The starting design was a 71-residue helical minibinder set against phosphoribosylglycinamide formyltransferase from Helicobacter.

Target: MLKKIQLKKINLVILFSGNGSNMQNIIQTLHNKEFLQSQEWGQKSREHTQEREAGQNNTESQKEVAQNQSQNHPQNELQKEKIIINIPACITNNPNAYGIKRCKDLGIACEILSHKEFATKEAFESALVACIQKYHPDLTILAGFMRILSPIFTDTIPSINIHPSLLPKHKGANAIKDTYLSDDKEAGVSVHWVNEILDGGEIITQRAIPKIAGESLQDFENRIHQLEYTLYPQAILEALNLSSAV

Starting design: SEFEKAKAELEALFEKAKAGEITVKEFFKEAWDLSGDLMGALEPAGVPHAEEDFYEFNLLFDAKYKELEAQ

Structure prediction before any mutation:
């Protein structure tokens, strides 16, 4: 029996400025892989992981993957829909970023919007928005993208970011070192929606780990990065209302 | 360090803009180019915490630019 239902694709675009280790991990975990789309009417009221204070602003990615299927007798209402995640490109603002080599080795297109080719922030962000929209992403992933974004981007491009602290603690550029030096008992990683407020968007998910007495800063950084590699793919799936096929 | 040098240059540009010696648009252009030069200098050299230093620089740049725009 031939299948007549075409599988839906979800497009992601990843932005990076440097090493690209989170970008590589996301590609290896998600790209060209199958996932299950949950049927909204058969779920508990859409899981709002840590959204008690958030309100309604993080629904845009959900709208783009919503199941507006007729509730008549479609064959696939008894099964979750299969979704393929596709990463058509990554984008960097740094022509010297090591992540460019990672894209090449992974066979993923890499767009370079050289920071210095633009005379204004507005010109850069407009070009960035246009470059992203060319790939029609359902979600844009910031993975070490080291620019402060304005409403030109944040009002136009639904995007998420990962931050190596238990937000709202230790916002800003030195979160790992600041956590290490603090009296906090726990460290962690947060994934959040991006808005114009630095590290201020709604939290999608967080994960805490205990600080270890006497560990070096380097060992602590490595534990945080390993936590990022676990959490970021999970958070992407949560933002898209997808689950593993297994 | 390249990071400390870049911060000092950013502060000097900011003070010139506050004094009216350069426009806010000129401040932005010079600071934007400085940000790009810093990015290009830190990553290939394998500088420890290069990404954090670059991010901190851009936080400072954004804060100063917003202050100048608010005049």
């Amino acid at each position: 029996m031939l299948k007549k239902i075409q599988l839906k694709k979800i497009n992601l675009v990843i932005l990076f400025s440097g090493n690209g280790s989170n970008m590589q991990n996301i590609i290896q975990t998600l790209h060209n892989k199958e996932f299950l789309q949950s049927q909204e009417w058969g779920q508990k009221s859409r899981e709002h992981t840590q959204e008690r204070e958030a309100g309604q602003n993080n629904t845009e990615s959900q709208k783009e993957v919503a199941q507006n299927q007729s509730q008549n007798h479609p064959q696939n209402e008894l099964q979750k829909e299969k979704i393929i995640i596709n990463i058509p490109a990554c984008i960097t603002n740094n022509p010297n970023a090591y992540g460019i080599k990672r894209c090449k080795d992974l066979g993923i297109a890499c767009e370079i919007l050289s920071h210095k080719e633009f005379a204004t922030k507005e010109a850069f962000e407009s070009a960035l928005v246009a470059c992203i929209q060319k790939y029609h992403p359902d979600l844009t992933i910031l993975a070490g993208f080291m620019r402060i974004l304005s409403p030109i981007f944040t009002d136009t491009i639904p995007s998420i970011n990962i931050h190596p602290s238990l937000l709202p603690k230790h916002k800003g550029a030195n979160a790992i070192k600041d956590t290490y030096l603090s009296d906090d008992k726990e460290a962690g990683v947060s994934v959040h929606w991006v808005n114009e407020i630095l590290d201020g968007g709604e939290i999608i998910t967080q994960r805490a780990i205990p600080k270890i007495a006497g560990e070096s800063l380097q060992d602590f950084e490595n534990r945080i990065h390993q936590l990022e590699y676990t959490l970021y793919p999970q958070a992407i799936l949560e933002a898209l209302n997808l689950s593993s096929a297994v | 360090s390249e990071f400390e040098k870049a911060k000092a240059e950013l502060e000097a540009l900011f003070e010139k803009a506050k004094a009216g010696e350069i426009t806010v648009k000129e401040f932005f252009k010079e600071a934007w180019d400085l940000s790009g030069d810093l990015m290009g200098a830190l990553e290939p050299a394998g500088v420890p915490h290069a990404e954090e230093d670059f991010y901190e620089f851009n936080l400072l740049f954004d804060a100063k630019y917003k202050e100048l725009e608010a005049q």

The binder lay on the enzyme through its second and third helices. On helix 2, Trp32 nestled among the target's His115, Lys121, Phe124 and Arg147. On helix 3, Phe54, Tyr55 and Leu59 covered a hydrophobic patch formed by the target's Met146, Ile148 and Leu198, and Asp62 paired with its Lys121.

Nothing here was made or tested; all structures and binding effects were computed. Each step altered the best design so far, the template.

## Step 1: Position 35

Ser35 to Tyr lowered predicted binding. The serine had hydrogen-bonded to the target's Arg147, and the variant could not be placed reliably, perhaps because a ring was too bulky there.

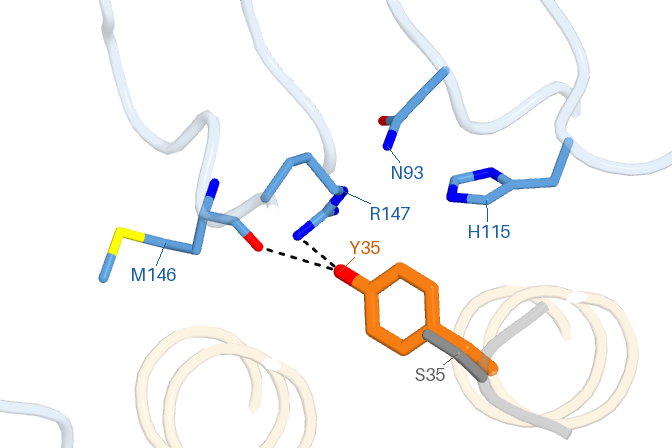
Ser35 to Tyr near the target's His115 and Arg147, with the old side chain gray, the new orange and target residues blue. Dashes in these pictures mark polar contacts in a single prediction; a bond that most other predictions lack is treated as absent in the text.

## Step 2: Positions 54 and 58

Phe54 to Tyr with Asn58 to Glu was a large predicted improvement and became the template. Tyr54 kept the ring's contact with the target's Met146. Glu58 traded hydrogen bonds to the target's Met146 backbone and Arg147 for a salt bridge with that arginine. Charge pairing plausibly helped, though neither substitution was tried alone.

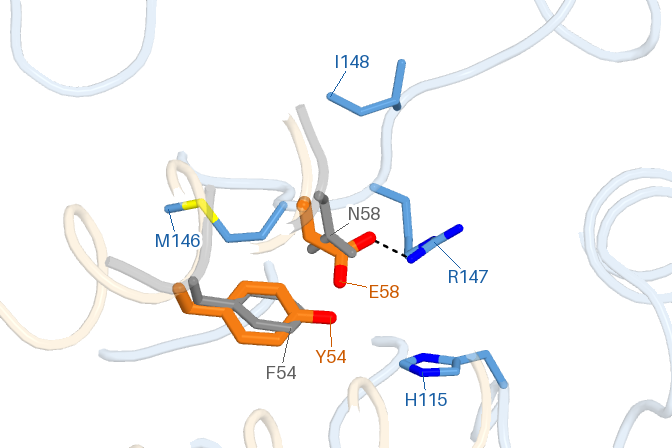
Phe54 to Tyr and Asn58 to Glu beside the target's Met146 and Arg147.

## Step 3: Position 39

After Met39 to Lys, modelled binding was far worse than the template's. The methionine had rested against the target's Ser17 and Asn94, and the variant found no dependable pose. Partly burying a charge may have been too costly.

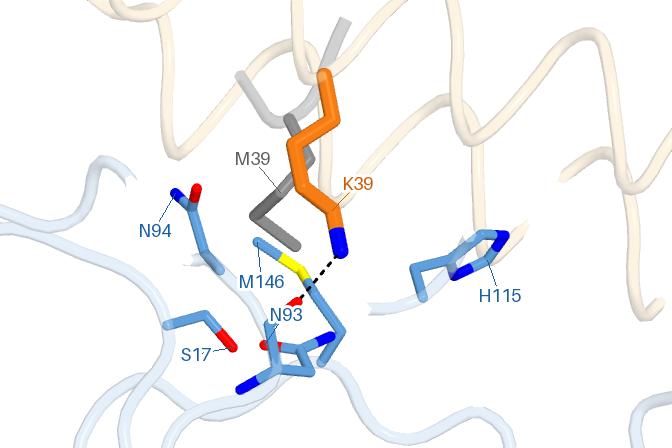
Met39 to Lys near the target's Ser17 and Asn94.

## Step 4: Positions 35 and 52

The variant with Ser35 to Ala and Glu52 to Ser was a weaker predicted binder. Ser52 gained hydrogen bonds to the target's Ala173 backbone and Asn174, which the glutamate had only grazed. Alanine, however, lacked the hydroxyl that Ser35 had been offering the target's His115, a loss that may have outweighed the gain.

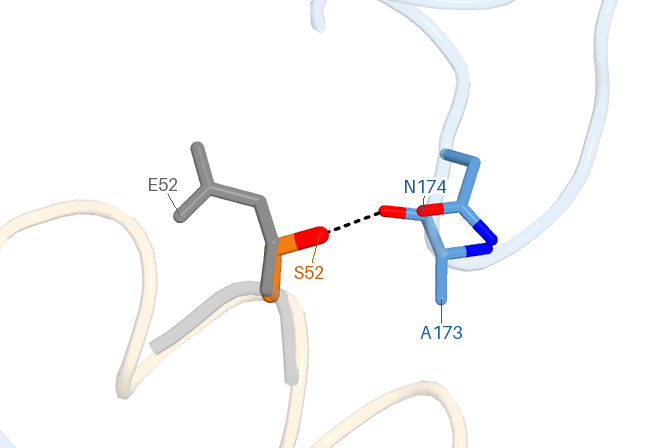
Glu52 to Ser beside the target's Ala173 and Asn174.

## Step 5: Positions 32 and 39

Placed in the template, Trp32 to Tyr and Met39 to Lys shifted predicted binding sharply downward. Trp32 had hydrogen-bonded to the target's backbone at His115 and Phe118, but now no credible pose emerged. Lys39 had done as badly alone, so the tyrosine could not be judged.

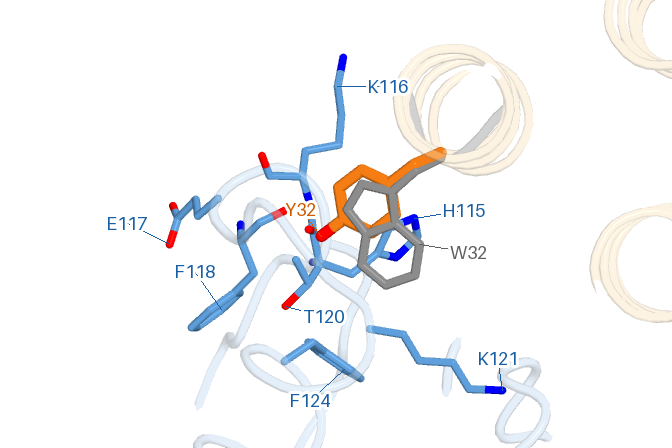
Trp32 to Tyr near the target's His115 and Phe118, with the variant laid onto the earlier pose.

## Step 6: Positions 33, 35, 52 and 54

For Asp33 to Leu, Ser35 to Gly, Glu52 to Leu and Tyr54 to Trp, the prediction was much weaker binding. Both acids had been peripheral, whereas Ser35 had engaged the target's His115 and Tyr54 its Met146. The variant's placement was uncertain; glycine may have loosened helix 2, or tryptophan crowded the interface.

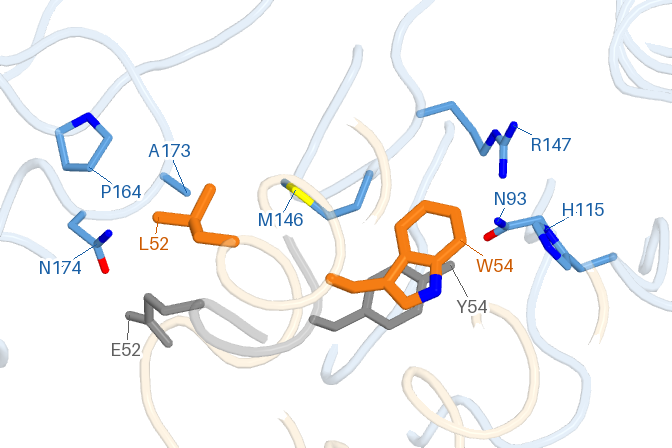
Tyr54 to Trp and Glu52 to Leu near the target's Met146, Ala173 and Asn174.

## Step 7: Positions 32, 51, 58 and 59

Trp32 to Phe, Glu51 to Tyr, Glu58 to Asn and Leu59 to Ile amounted to a predicted setback. Ile59 added contact with the target's Ile148, but Phe32 retained only packing, Tyr51 dropped the hydrogen bond to the target's Asn19 backbone, and Asn58 gave up the salt bridge to its Arg147. Any of these losses could have contributed.

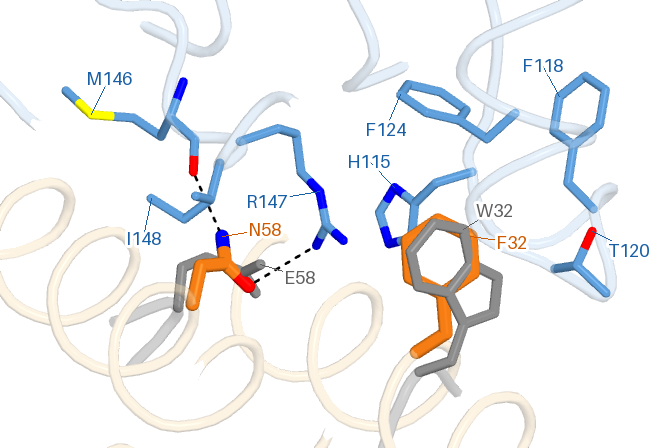
Trp32 to Phe and Glu58 to Asn around the target's His115, Phe118 and Arg147.

## Step 8: Positions 28, 43, 44 and 59

With Phe28 to Trp, Glu43 to Gln, Pro44 to Glu and Leu59 to Ile, computed binding bettered the template's, and all four were carried forward. Trp28 still lay against the target's Thr120 and Lys121, and Ile59 against its Gly172, Ala173 and Leu198. Gln43 drew back from the target's Asn96 to Tyr98 stretch, while position 44 remained free. The contacts did not explain the gain.

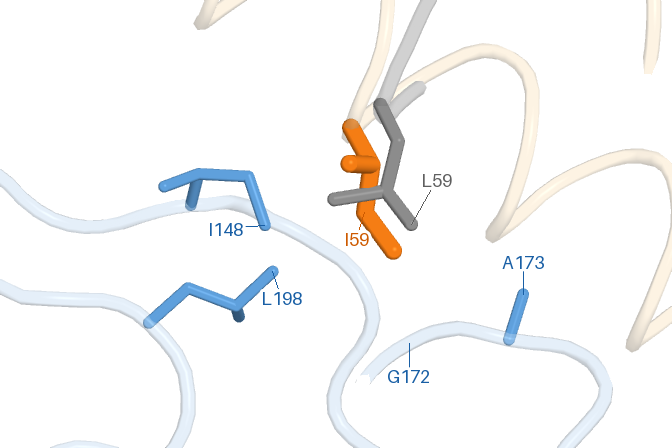
Leu59 to Ile among the target's Ile148, Gly172, Ala173 and Leu198.

## Step 9: Position 43

The Gln43 to Lys variant was a stronger predicted binder and became the template. The lysine only brushed the target's Asn96 and Tyr98, but the binder's Met39 gained contact with the target's Asn93 and His115, and its Leu42 with the target's Gly18. The benefit may have come from reseating this end of helix 2.

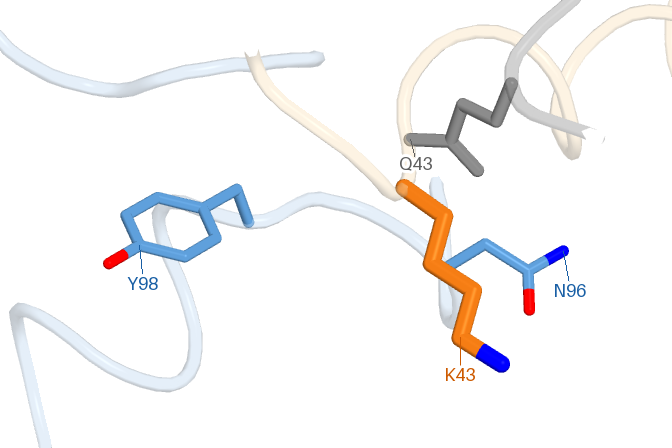
Gln43 to Lys near the target's Asn96 and Tyr98, with the old binder laid onto the new pose.

## Step 10: Positions 37, 43, 61 and 65

Asp37 to Phe, Lys43 to Gly, Phe61 to Met and Tyr65 to Leu moved modelled binding steeply down. Phe37 found no partner, Gly43 scarcely reached the target's Asn96, and Met61 lost a light touch on its Arg147. Leu65 abandoned the target's Lys121, suggesting that the tyrosine ring had usefully covered that lysine's aliphatic stem.

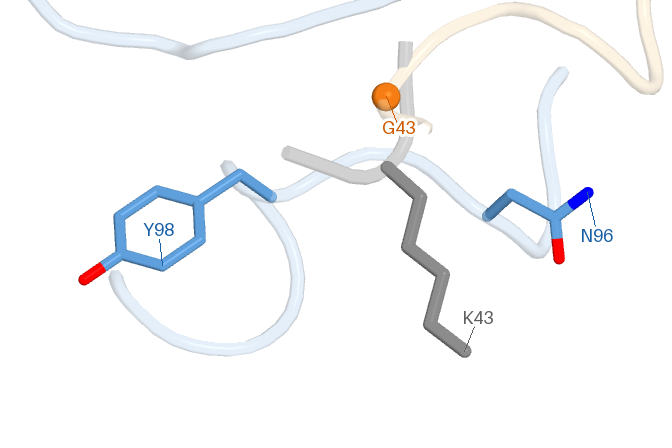
Lys43 to Gly near the target's Asn96 and Tyr98.

## Step 11: Position 32

For Trp32 to Val, predicted binding went up, and the substitution was kept. Valine touched only the target's His115 and Lys116, surrendering the tryptophan's hydrogen bonds. The binder's Trp28, one turn away, took over contact with the target's His115 and Arg147 and the hydrogen bond to its Phe118 backbone. The two tryptophans had apparently been competing for one site.

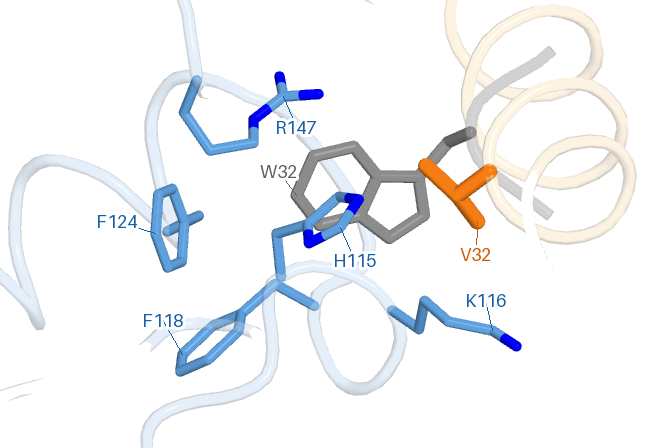
Trp32 to Val among the target's His115, Lys116, Phe118 and Arg147.

## Step 12: Positions 28, 39, 42 and 55

Trp28 to Gln, Met39 to Pro, Leu42 to His and Tyr55 to Ala made for a major predicted setback, with no trustworthy pose. All four had been interface residues, Tyr55 lying over the target's Met146 and Ala173. Removing two aromatic anchors while putting proline into a helix offered several likely causes.

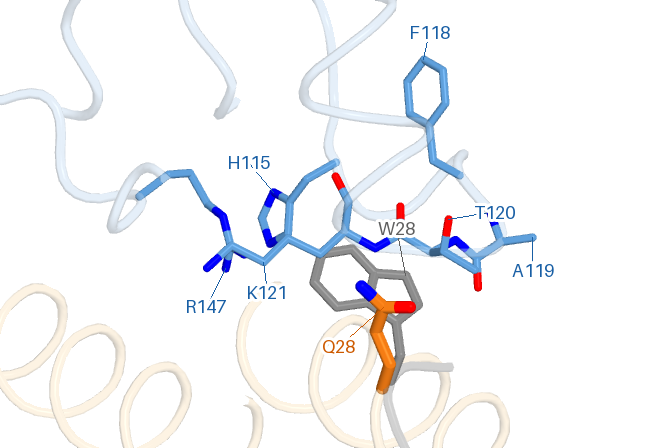
Trp28 to Gln near the target's His115, Phe118 and Arg147, with the variant laid onto the earlier pose.

## Step 13: Positions 35 and 42

After Ser35 to Ala and Leu42 to Ile, expected binding fell far below the template's. Position 35 made no lasting contact either way. Leu42 had met the target's Gly18 and formed a main-chain hydrogen bond with its Tyr98; Ile42 did neither, and neighboring backbone bonds to the target's Asn94 and Asn96 vanished. Beta-branching may have disturbed the helix end.

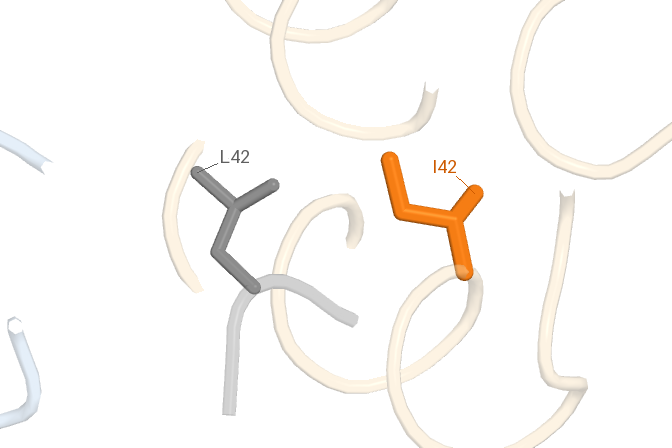
Leu42 to Ile, with the old binder laid onto the new pose and no target residue close enough to draw.

## Step 14: Positions 45 and 56

The variant with Ala45 to Arg and Glu56 to Arg was a much weaker predicted binder. Arg45, in the loop, lost alanine's contact with the target's Tyr98, and Arg56 leaned on the target's Asn174 without the glutamate's hydrogen bond. The binder's Met39 also left the target's Asn94, suggesting a wider displacement.

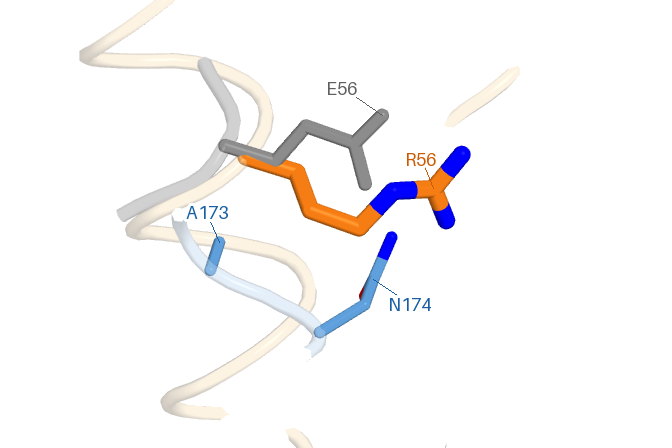
Glu56 to Arg beside the target's Ala173 and Asn174.

## Step 15: Positions 32, 54, 58 and 65

Val32 to Met, Tyr54 to Ser, Glu58 to Asn and Tyr65 to Asp shifted computed binding unfavorably. Met32 reached the target's Arg147 while the binder's Trp28 withdrew, consistent with renewed competition. Ser54 lost the tyrosine's hydrogen bond to the target's Asn93, and Asn58 the salt bridge to its Arg147. Asp65 paired with the target's Lys121 but released its Glu122.

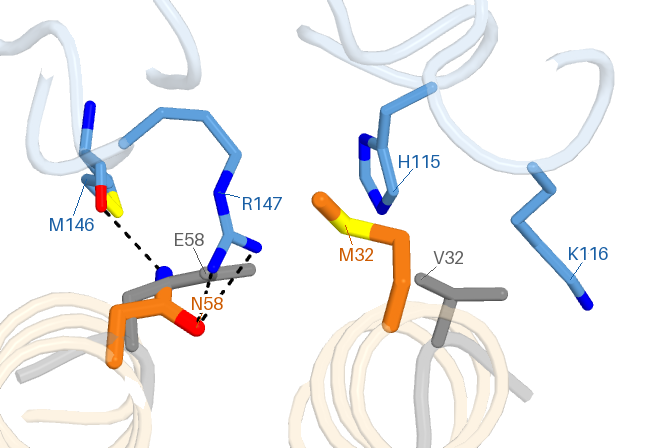
Glu58 to Asn and Val32 to Met around the target's His115, Met146 and Arg147.

## Step 16: Position 62

For Asp62 to Asn, predicted binding went down. The amide still touched the target's Ile148, but the salt bridge to its Lys121 became a neutral hydrogen bond. With shape nearly unchanged, the charge was probably what mattered.

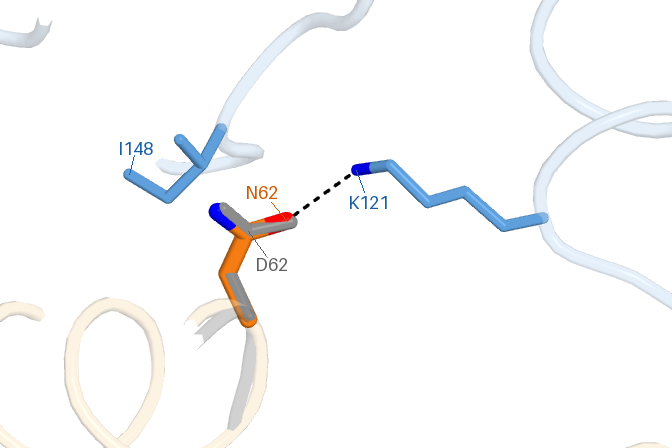
Asp62 to Asn beside the target's Lys121 and Ile148.

## Step 17: Positions 55 and 56

Tyr55 to Arg with Glu56 to Asp was a predicted setback. Arg55 kept the tyrosine's packing and added hydrogen bonds to the target's backbone at Phe145 and Met146, but brought charge into a hydrophobic patch. Asp56 lost the hydrogen bond to the target's Asn174, presumably for lack of reach.

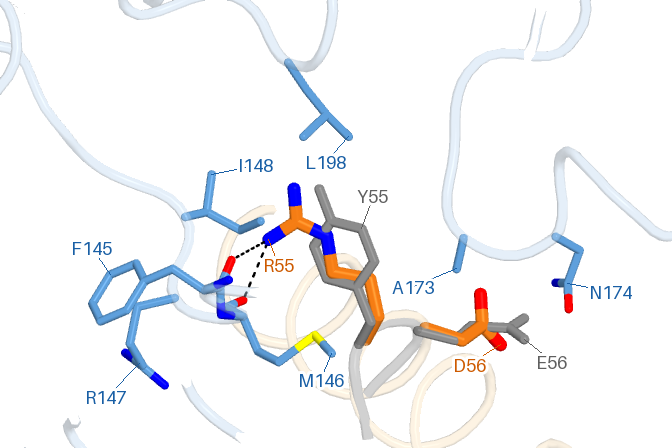
Tyr55 to Arg and Glu56 to Asp near the target's Phe145, Met146 and Asn174.

## Step 18: Positions 44, 54, 56 and 65

With Glu44 to Asp, Tyr54 to Phe, Glu56 to Asn and Tyr65 to Pro, modelled binding was far worse and the pose unresolved. Glu44 had been marginal, but the other three had hydrogen-bonded to the target's Asn93, Asn174 and Glu122, respectively. Proline may also have disrupted helix 3.

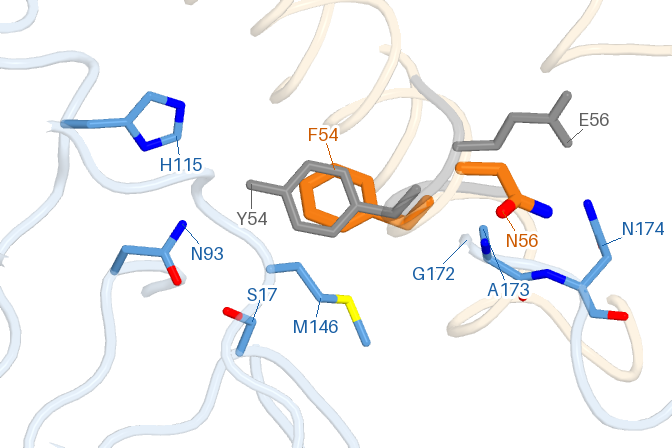
Tyr54 to Phe and Glu56 to Asn near the target's Asn93 and Asn174, with the variant laid onto the earlier pose.

## The final design

The best design came from step 11, with a confidently modelled interface and far better predicted binding than the start. It carried Trp28, Val32, Lys43, Glu44, Tyr54, Glu58 and Ile59.

Final design: SEFEKAKAELEALFEKAKAGEITVKEFWKEAVDLSGDLMGALKEAGVPHAEEDYYEFEILFDAKYKELEAQ

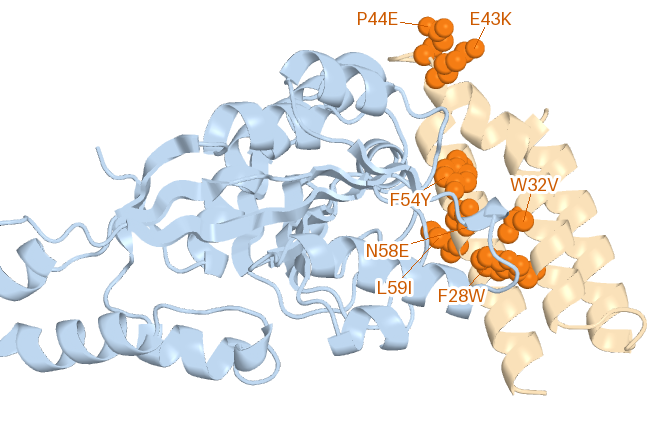
The final complex, target pale blue and binder pale orange, with side chains that differ from the start as orange spheres.

## What the target wanted

On binder helix 2, the predictions favored one large aromatic, Trp28, between the target's His115 and Arg147, with a small side chain at 32 leaving it room. Met39, Leu42 and Lys43 held the helix end against the target's loop from Asn94 to Tyr98.

On helix 3, they favored Tyr54, Tyr55 and an aliphatic residue at 59 over the target's Met146, Ala173 and Leu198. Acids at 58 and 62 matched the target's Arg147 and Lys121, Glu56 reached its Asn174, and Tyr65 covered its Lys121.

The clearest things to avoid were tyrosine at 35, lysine at 39 and loss of the charge at 62. Helical prolines or glycines, isoleucine at 42 and arginines at 45, 55 or 56 also accompanied weaker predicted binding, though only in combination with other substitutions.